An antibody Fv against the copper chaperone PCu(A)C, one mutation at a time

The starting design was an antibody Fv that sat with its long heavy-chain CDR-H3 loop along a strand of the target, the copper chaperone PCu(A)C from Oceanospirillaceae. Every structure and binding outcome described here came from computation, and none was measured in an experiment. Residues are numbered sequentially along each chain, with no antibody numbering scheme applied.

Target sequence: MKKLITLLSALTLSVSVFAEVEVNHPYARAVPPGQPNSAAFMMLKNHSSDAVALTSAESSVAKAVELHTHTQADGVMKMRRISEIDIAANTTVELKPGGHHIMLIGLNRNLAIDETIDLKLNFNDGSSQQLEVKVQDVMTAMSKKHSH

Starting heavy and light chains: VH: QVQLVQSGAEVKKPGSSVKVSCKASGGSFSDFAYGWVRQAPGQGLEWVGSVIAKDGTTNYARKFQGRVTITADKSSNIAYMELTSLRFEDTAVYYCAREMGYEYDGVIFNFIAGLAVWGQGTTVTVSS VL: QSALTQPPSASGSPGQSVTISCTGTYNDDKRLSSVSWYQQHAGKVPKLMIFEVSVRPSGVPDRFSGSKSGNTASLTVSGLQAEDEADYYCSSYDRSNGRYVFGGGTKLTVL

Structure prediction before any mutation:
């Protein structure tokens, strides 16, 4: 009786979170061949009355995927790993260039415009979302004509 | 605090050449790209070209292709711009500038993002 | 190659907001990307105010903001102050040839 109730309580917790984060306009930055890193950006909209956090992400195109923020000094933008991205109840958080973002570290293939990459988002409520993310020219048009 | 200090003003005749220097201090030189921008009297900013100090890769504006050479000397921390076959319309202030750097895990890498640190400018006057 | 079109002038009174546009024209490049904005006071060197469309360098007041919609980038100066009177230049990277291009500049007057 107690063991079953405990197991049901854990399952109930997992189910209550499915209500949850809407991902809008996910995209990844196209980068020139030989660049070791790229980034992914999106809007994270929390429809629930509870705060949720993005805690990790995964992609097959990178050796590591990290959550990052920036600091600046002397014309250098320093990227710094953070443990999570908080999404308050009924709010939207934007992951964007110069803000919080998902860093793709140690790319194992070229990211060309209009390709698609896999990206899995993991949240602190135990939920996850599997995305197909389009590679776009966010910072430059540098790959359009030159690469072809 | 990084600083870019440029060579002094030049007066040149048409058909001659000028070489402007840009010495970087207060930071790493070889990890950055350096751009050259000119401004003719009463006119706007015009990009001339750039060099990636680490490997010497250059890009030049089309109108200067064949007349400009931009170099970086890592041993002295000096970037150079040389403009040949000078014309009256080359009269301008020539600025050097260092591009923004991105750093991850102690490694600086460049994106073409913007010109963050500027030299004081070098006036080049072309007159007969 | 790609020209960037800016209005030659803009003006506002102290405390107002002013927006300066920067529109790309196509010759062999279809989009703005990696847009920067520079402020230049008379007789001074240019200063980077915005890079990567919307990111402020350290030390730039938050009343300066950048945005992009389609092929038009915008610099907005809110809470206009007398020291904001200057020339403003946009710049973009033309990937098709590996080159920067500058807009023609906008003279901002504070009335």
């Amino acid at each position: 009786m107690k063991k079953l109730i405990t197991l049901l309580s854990a399952l109930t917790l997992s189910v209550s979170v499915f209500a949850e984060v809407e991902v809008n306009h996910p995209y990844a930055r196209a980068v020139p061949p030989g660049q070791p890193n790229s980034a992914a950006f999106m809007m994270l909209k929390n429809h629930s009355s509870d705060a949720v956090a993005l805690t990790s992400a995964e992609s097959s195109v990178a050796k590591a995927v990290e959550l990052h923020t920036h600091t600046q000094a002397d014309g250098v933008m320093k990227m710094r790993r953070i443990s999570e991205i908080d999404i308050a109840a009924n709010t939207t958080v934007e992951l964007k260039p110069g803000g919080h973002h998902i860093m793709l570290i140690g790319l194992n293939r070229n990211l060309a415009i209009d390709e698609t990459i896999d990206l899995k988002l993991n949240f602190n409520d135990g939920s996850s979302q599997q995305l197909e993310v389009k590679v776009q020219d966010v910072m430059t048009a540098m790959s359009k004509k030159h690469s072809h | 605090q990084v600083q870019l200090v440029q060579s002094g003003a030049e007066v040149k005749k048409p058909g001659s050449s000028v070489k402007v220097s840009c010495k970087a201090s207060g930071g790493s030189f070889s990890d950055f790209a350096y751009g050259w921008v000119r401004q003719a009297p009463g006119q706007g900013l015009e990009w001339v070209g750039s060099v990636i100090a680490k490997d010497g890769t250059t890009n030049y504006a089309r109108k200067f292709q064949g007349r400009v050479t931009i170099t970086a000397d890592k041993s002295s921390n000096i970037a150079y711009m040389e403009l040949t076959s000078l014309r009256f319309e080359d009269t301008a202030v020539y600025y050097c500038a260092r591009e923004m750097g991105y750093e991850y895990d102690g490694v600086i890498f460049n994106f073409i993002a913007g010109l963050a640190v500027w030299g004081q400018g070098t006036t080049v006057t072309v007159s007969s | 190659q790609s020209a960037l079109t800016q209005p030659p002038s803009a003006s506002g009174s102290p405390g107002q907001s002013v927006t300066i546009s920067c529109t790309g024209t196509y010759n062999d490049d279809k989009r703005l990307s990696s847009v920067s904005w520079y402020q230049q006071h008379a007789g001074k060197v240019p200063k980077l105010m915005i890079f990567e469309v919307s990111v402020r360098p350290s030390g730039v007041p938050d009343r300066f903001s950048g945005s992009k919609s389609g092929n038009t980038a915008s610099l907005t100066v809110s809470g206009l102050q007398a020291e904001d009177e200057a020339d403003y230049y946009c710049s973009s990277y033309d990937r098709s040839n590996g080159r920067y291009v500058f807009g023609g500049g906008t003279k901002l007057t504070v009335l």

The backbone of heavy-chain Gly101 and Glu103 hydrogen-bonded to the backbone of target Gly75, Met77 and Met79, much as neighbouring strands pair in a sheet. Heavy-chain Tyr102 lay against those two methionines, while heavy-chain Tyr104 hydrogen-bonded to target Glu66 and rested on His68, Met79 and Ile105. On the light chain, CDR-L2 met target Gln72, Pro97 and Gly98, and CDR-L1 and CDR-L3 reached the stretch from target Met139 to Met142. This was the initial working design, and each step was judged against the working design of the moment.

The first step was heavy-chain Phe111→Trp, in CDR-H3, and the variant was predicted to be a weaker binder than the working design. The phenylalanine had only grazed target Arg29 and Met139. The tryptophan packed against target Arg29, Gln35 and Asn37 and hydrogen-bonded to Gln35, but the antibody also shifted on the target. The new contacts alone did not explain the loss, though the shift may have cost more than they supplied. The mutation was not kept.

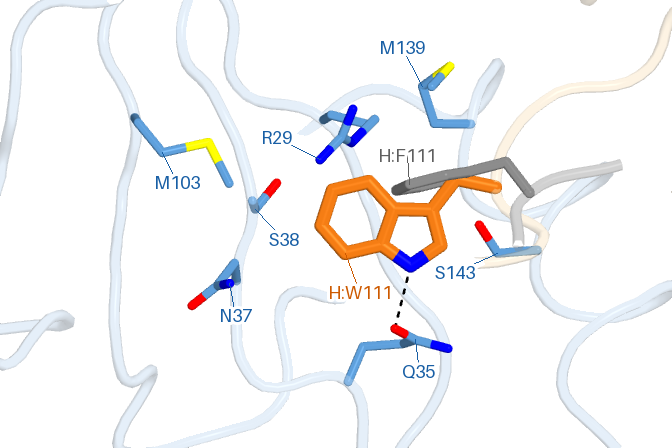
Heavy-chain Phe111→Trp near target Arg29, Gln35 and Asn37, with the old side chain in gray, the new one in orange and target residues in blue. In every panel, a dashed line is a polar contact in that particular model; only those that persist from model to model count as bonds in the text.

With light-chain Ser96→Gly, in CDR-L3, the antibody was expected to bind about as well as before. The serine had brushed target Lys145, and the glycine made no lasting contact. Although the pose moved, so marginal a contact apparently cost little to lose. The working design kept its serine.

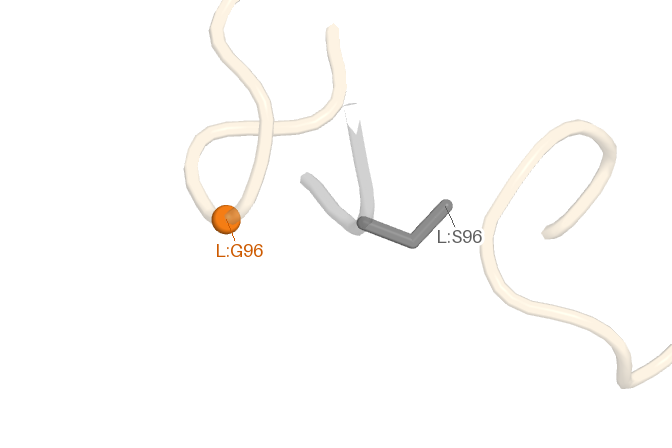
Light-chain Ser96→Gly, with the old antibody laid onto the new pose and no target residue close enough to draw.

Light-chain Asp28→Glu, in CDR-L1, brought essentially no change in predicted affinity. Neither residue held a steady contact with the target, and the pose again shifted. Lengthening an acidic side chain preserves its charge, and here it probably brought nothing new within reach. The aspartate stayed.

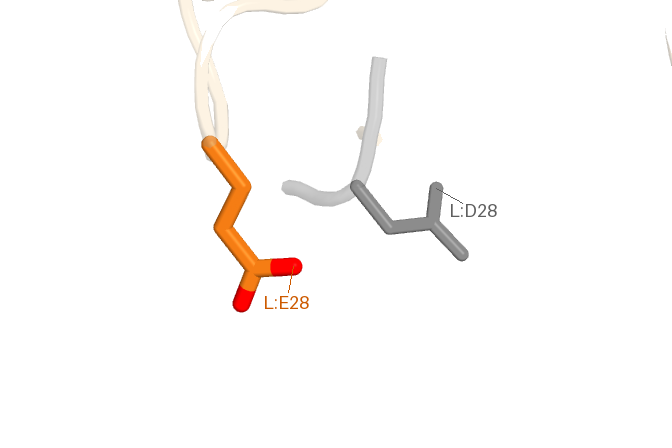
Light-chain Asp28→Glu, shown with the old antibody overlaid on the new pose and no target residue near enough to appear.

The heavy-chain Tyr104→Asp variant was modelled as a weaker binder than the working design. The tyrosine had paired a hydrogen bond to target Glu66 with ring packing on His68, Met79 and Ile105. With aspartate, the complex could not be modelled reliably, so its contacts were unknown. A short acidic side chain would plausibly fail to cover that surface and might also repel Glu66. The tyrosine was retained.

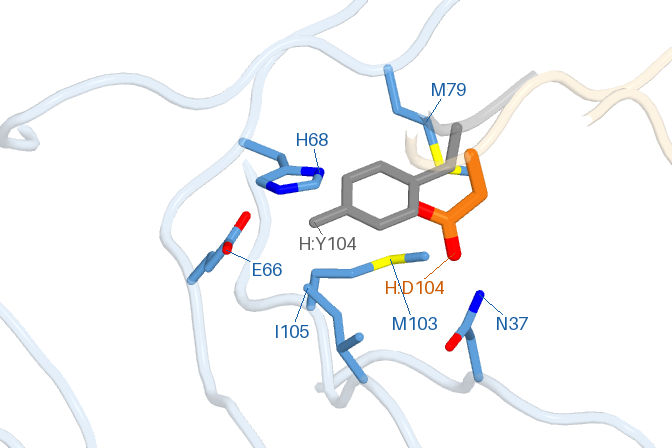
Heavy-chain Tyr104→Asp, with the variant laid onto the earlier design's pose beside target Glu66, His68, Met79 and Ile105.

After light-chain Arg31→Met, in CDR-L1, predicted binding ended up about where it had been. Neither side chain engaged the target consistently, which suggested that the positive charge here contributed little. Elsewhere, heavy-chain Ile112 came to rest on target Thr140, without evident benefit. The mutation was not carried forward.

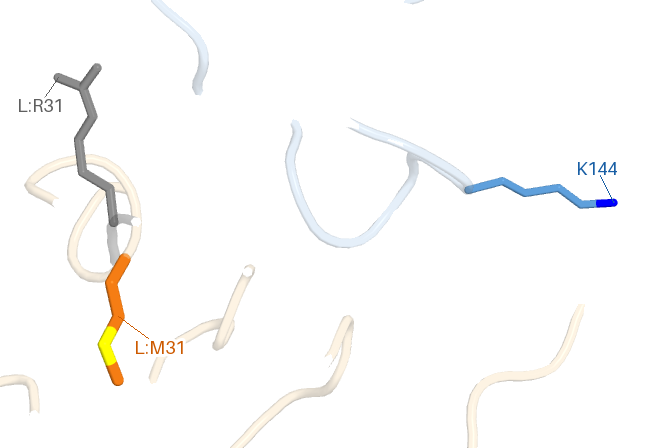
Light-chain Arg31→Met, with target Lys144 drawn nearby.

Heavy-chain Tyr104→Ser gave a computed loss in affinity. As with aspartate, no trustworthy pose emerged to compare with the tyrosine's hold on target Glu66, His68, Met79 and Ile105. Serine is neutral and has a hydroxyl of its own, so charge repulsion could not account for both results. The likelier shared cause was the missing ring, which supplied packing surface and held the hydroxyl far enough out to reach Glu66. The working design was unchanged.

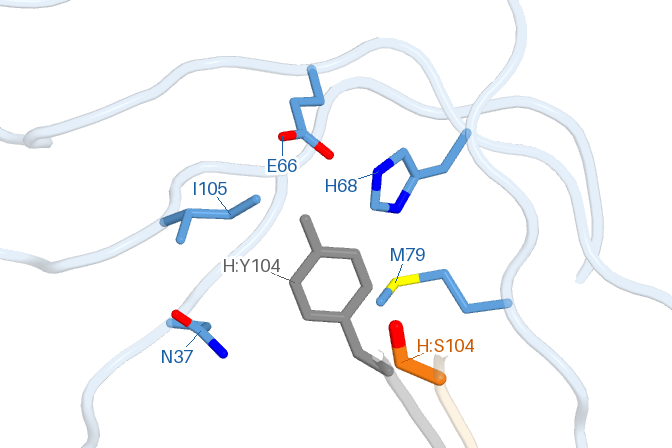
Heavy-chain Tyr104→Ser beside target Glu66, His68, Met79 and Ile105.

Set against the working design, the light-chain Arg95→Thr variant was predicted to be a stronger binder. The arginine, in CDR-L3, had made only glancing contact with target Pro32, whereas the threonine packed against it and the pose shifted. A compact side chain with a methyl group may suit a proline ring better than a long, flexible, charged one, and it may have let the antibody settle differently. This variant became the working design.

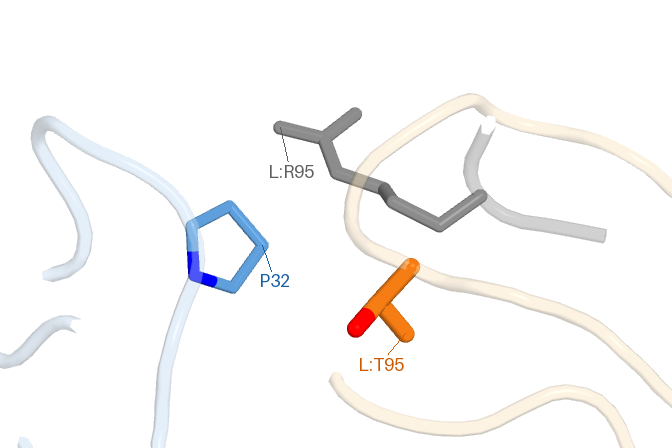
Light-chain Arg95→Thr next to target Pro32, with the old antibody laid onto the new pose.

Heavy-chain Phe111→Trp was then made on this new background, and the antibody was predicted to bind far better. The phenylalanine had by now been resting on target Asn37. The tryptophan packed among target Arg29, Val31, Asn37, Ser38, Ala39, Met79 and Met103. Its side chain hydrogen-bonded to the backbone of Asn37, and its own backbone bonded to Arg29. Nearby, heavy-chain Phe109 gained packing on target Pro36 and Met103, and heavy-chain Ile112 on Pro32, while light-chain Ser58 stopped packing on target Gln72.

Tryptophan offers a broader ring than phenylalanine and an NH that can donate a hydrogen bond, and both seemed to be used here. The same mutation had lowered predicted binding in the first step, and the backgrounds differed only at light-chain position 95. The pose adopted with threonine there probably let the larger ring seat properly, which is why a discarded mutation can deserve another look once the pose changes. The tryptophan joined the working design.

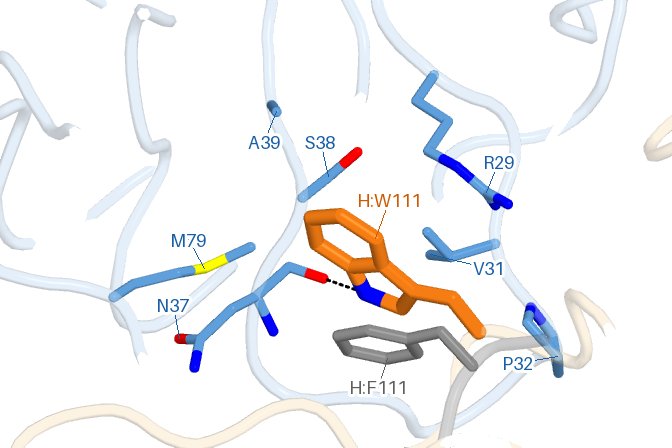
Heavy-chain Phe111→Trp among target Arg29, Val31, Asn37, Ser38, Ala39 and Met79.

Light-chain Pro57→Tyr, in CDR-L2, produced a loss in predicted affinity. The proline had scarcely reached target Gln72, while the tyrosine packed on target Gly75 and hydrogen-bonded to its backbone. The pose shifted, with light-chain Ser58 regaining its packing on Gln72 and light-chain Thr95 losing its contact with target Ala30. The local gains may have been outweighed by that repositioning, or by losing proline's restraint on the backbone. The proline stayed.

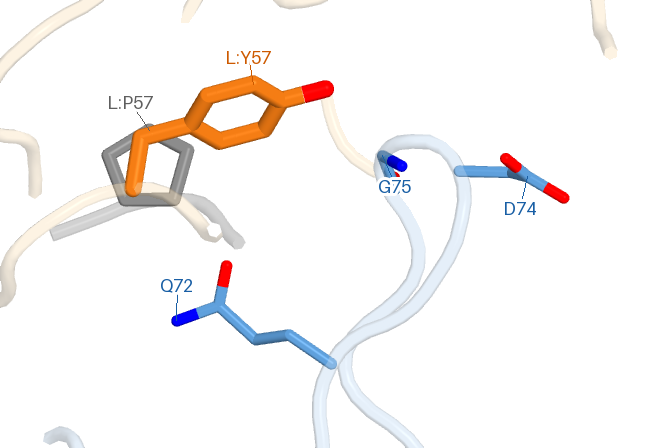
Light-chain Pro57→Tyr near target Gln72, Asp74 and Gly75.

The light-chain Leu32→Met variant was computed to be a roughly equivalent binder to the working design. The leucine, in CDR-L1, had packed on target Met139, and the methionine only skimmed target Asp137 and Val138. Since giving up that packing made little difference, it was probably a minor part of the interface. The mutation was set aside.

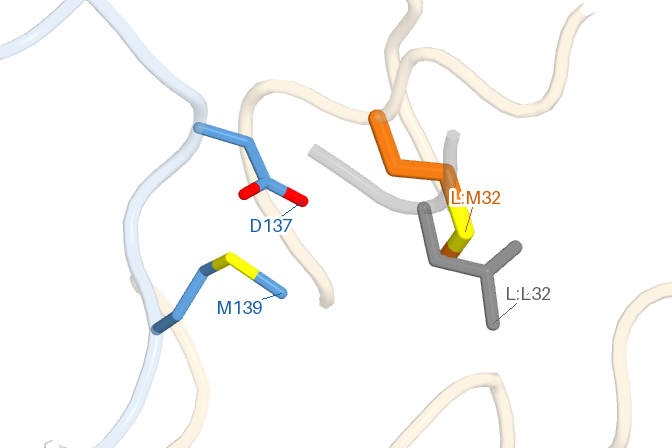
Light-chain Leu32→Met beside target Asp137 and Met139.

With heavy-chain Trp111→Thr, the antibody ended up binding far worse in the prediction. The tryptophan's hydrogen bonds and its packing around target Arg29, Asn37, Met79 and Met103 gave way to no stable contact at all. The pose moved, heavy-chain Ile112 left target Pro32, and light-chain Phe51 and Glu52 stopped packing on target Gln72 and Pro97, respectively. Threonine was presumably too small to fill the site, and the losses in both chains suggested that the tryptophan had anchored the whole Fv. It was retained.

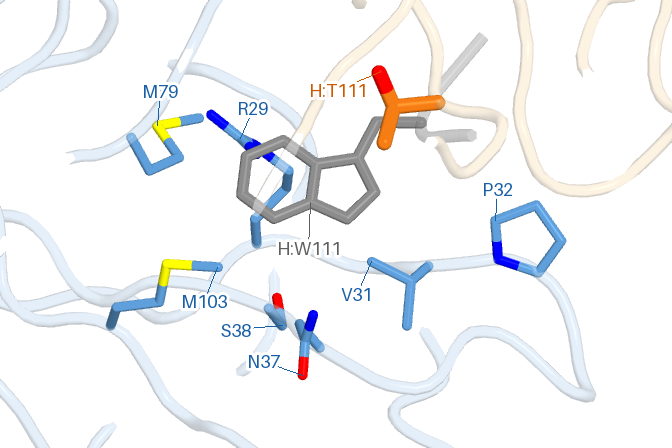
Heavy-chain Trp111→Thr among target Arg29, Val31, Asn37, Met79 and Met103.

Heavy-chain Phe109→Arg, also in CDR-H3, led to a large drop in computed affinity. The phenylalanine had packed on target Pro36, Asn37 and Met103, but the arginine only brushed Pro36 and Asn37. As the pose shifted, heavy-chain Asn110 lost its backbone hydrogen bond to target Gln35, and heavy-chain Trp111 lost both its hydrogen bond and its packing with Asn37. A flexible, charged side chain seemed a poor substitute for a ring on this largely nonpolar patch, and the neighbours apparently relied on that ring for support. The phenylalanine was kept.

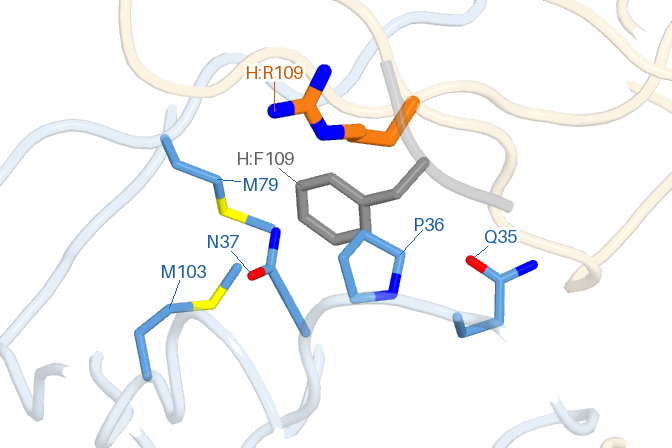
Heavy-chain Phe109→Arg near target Pro36, Asn37 and Met103.

The light-chain Asp29→Gly variant was predicted to be a stronger binder than the working design. Neither residue at this CDR-L1 position made steady contact with the target, so direct contacts did not explain the gain. Glycine removes a negative charge and allows backbone shapes that other residues disfavor, and either might have helped indirectly. The mutation was carried into the working design.

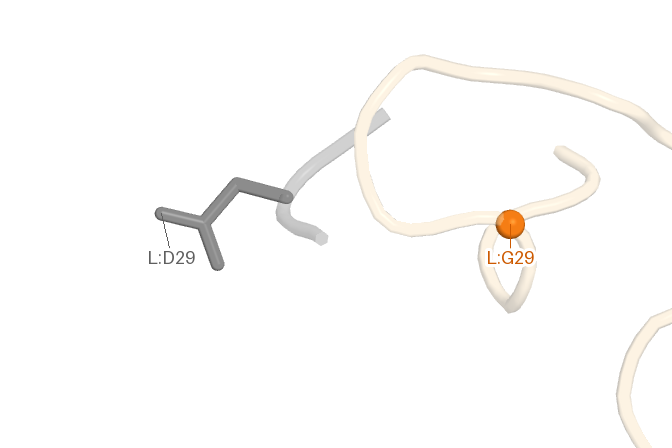
Light-chain Asp29→Gly, with the old antibody laid onto the new pose and no target residue within drawing distance.

As for heavy-chain Tyr102→Val, modelled binding came out much worse. The tyrosine had spanned target Met77 and Met79, whereas the valine reached only Met79. Light-chain Ser58 picked up packing on target Gln72, but heavy-chain Asn110 lost its bond to target Gln35, and heavy-chain Trp111 again let go of Asn37. Aromatic rings pair well with methionine side chains, and the shorter valine may have left too little bulk to hold the rest of CDR-H3 in place. The tyrosine stayed.

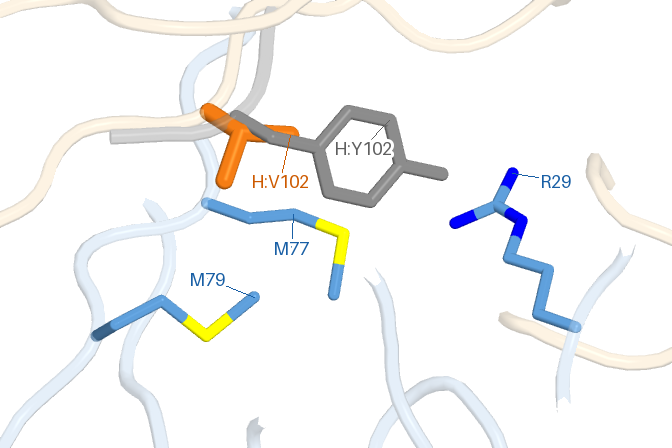
Heavy-chain Tyr102→Val beside target Arg29, Met77 and Met79.

Heavy-chain Gly101→Leu came with a large loss in predicted affinity. The leucine preserved the glycine's backbone hydrogen bonds to target Gly75 and Met77 and added packing on Val76. Farther along, heavy-chain Tyr104 gained contact with target Arg80, and heavy-chain Phe109 traded target Pro36 for Met79. Light-chain Thr95 lost its packing on target Val31 and its hydrogen bond to Asp137. Accommodating a side chain where there had been none may have strained the loop and disturbed these more distant contacts. The glycine was retained.

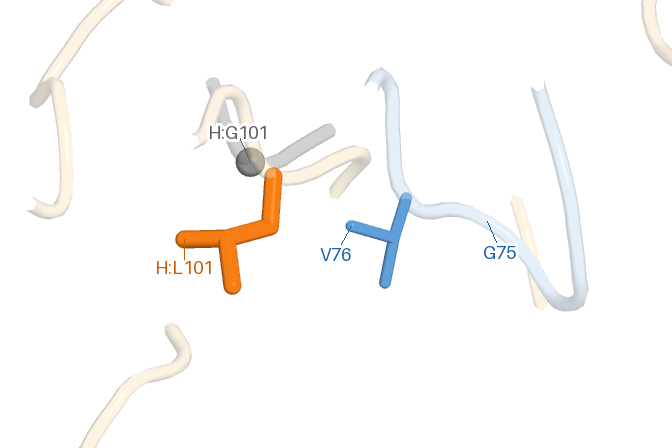
Heavy-chain Gly101→Leu next to target Gly75 and Val76.

The best design overall therefore carried heavy-chain Phe111→Trp together with light-chain Asp29→Gly/Arg95→Thr. It was predicted to bind far better than the starting design, and its interface was modelled with confidence.

Final heavy and light chains: VH: QVQLVQSGAEVKKPGSSVKVSCKASGGSFSDFAYGWVRQAPGQGLEWVGSVIAKDGTTNYARKFQGRVTITADKSSNIAYMELTSLRFEDTAVYYCAREMGYEYDGVIFNWIAGLAVWGQGTTVTVSS VL: QSALTQPPSASGSPGQSVTISCTGTYNDGKRLSSVSWYQQHAGKVPKLMIFEVSVRPSGVPDRFSGSKSGNTASLTVSGLQAEDEADYYCSSYDTSNGRYVFGGGTKLTVL

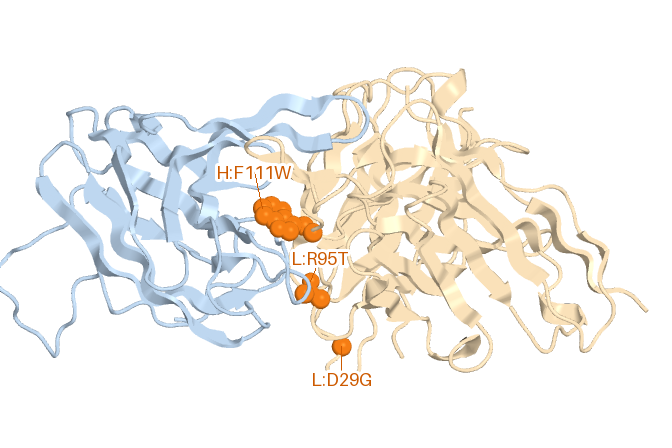
The whole final complex, with the target in pale blue, the antibody in pale orange and the side chains that differ from the start as orange spheres.

Against this target, the predictions favored a CDR-H3 that paired backbone to backbone with target Gly75, Met77 and Met79 and surrounded that pairing with aromatic rings. On the heavy chain, this meant glycine at 101, tyrosine at 102 across target Met77 and Met79, and tyrosine at 104 reaching target Glu66, His68 and Ile105. It also meant phenylalanine at 109 on target Pro36, Asn37 and Met103, and tryptophan at 111 in the site lined by target Arg29, Val31, Asn37, Met79 and Met103.

On the light chain, the predictions favored a compact threonine at 95, which finally packed on target Ala30 and Val31 and hydrogen-bonded to Asp137. The tryptophan helped only with that threonine present. Glycine was preferred to aspartate at light-chain 29, for reasons that remained unclear, while the mutations tried at light-chain 28, 31, 32 and 96 mattered little. The final model also had light-chain Glu52 in a salt bridge with target Arg29, and light-chain Asp94 close to the like-charged target Asp137, but neither position was tested.

The predictions argued against replacing the CDR-H3 aromatics with smaller or charged residues, and against adding bulk at heavy-chain 101 or light-chain 57. A new local contact was not enough when it came with a disturbed fit elsewhere.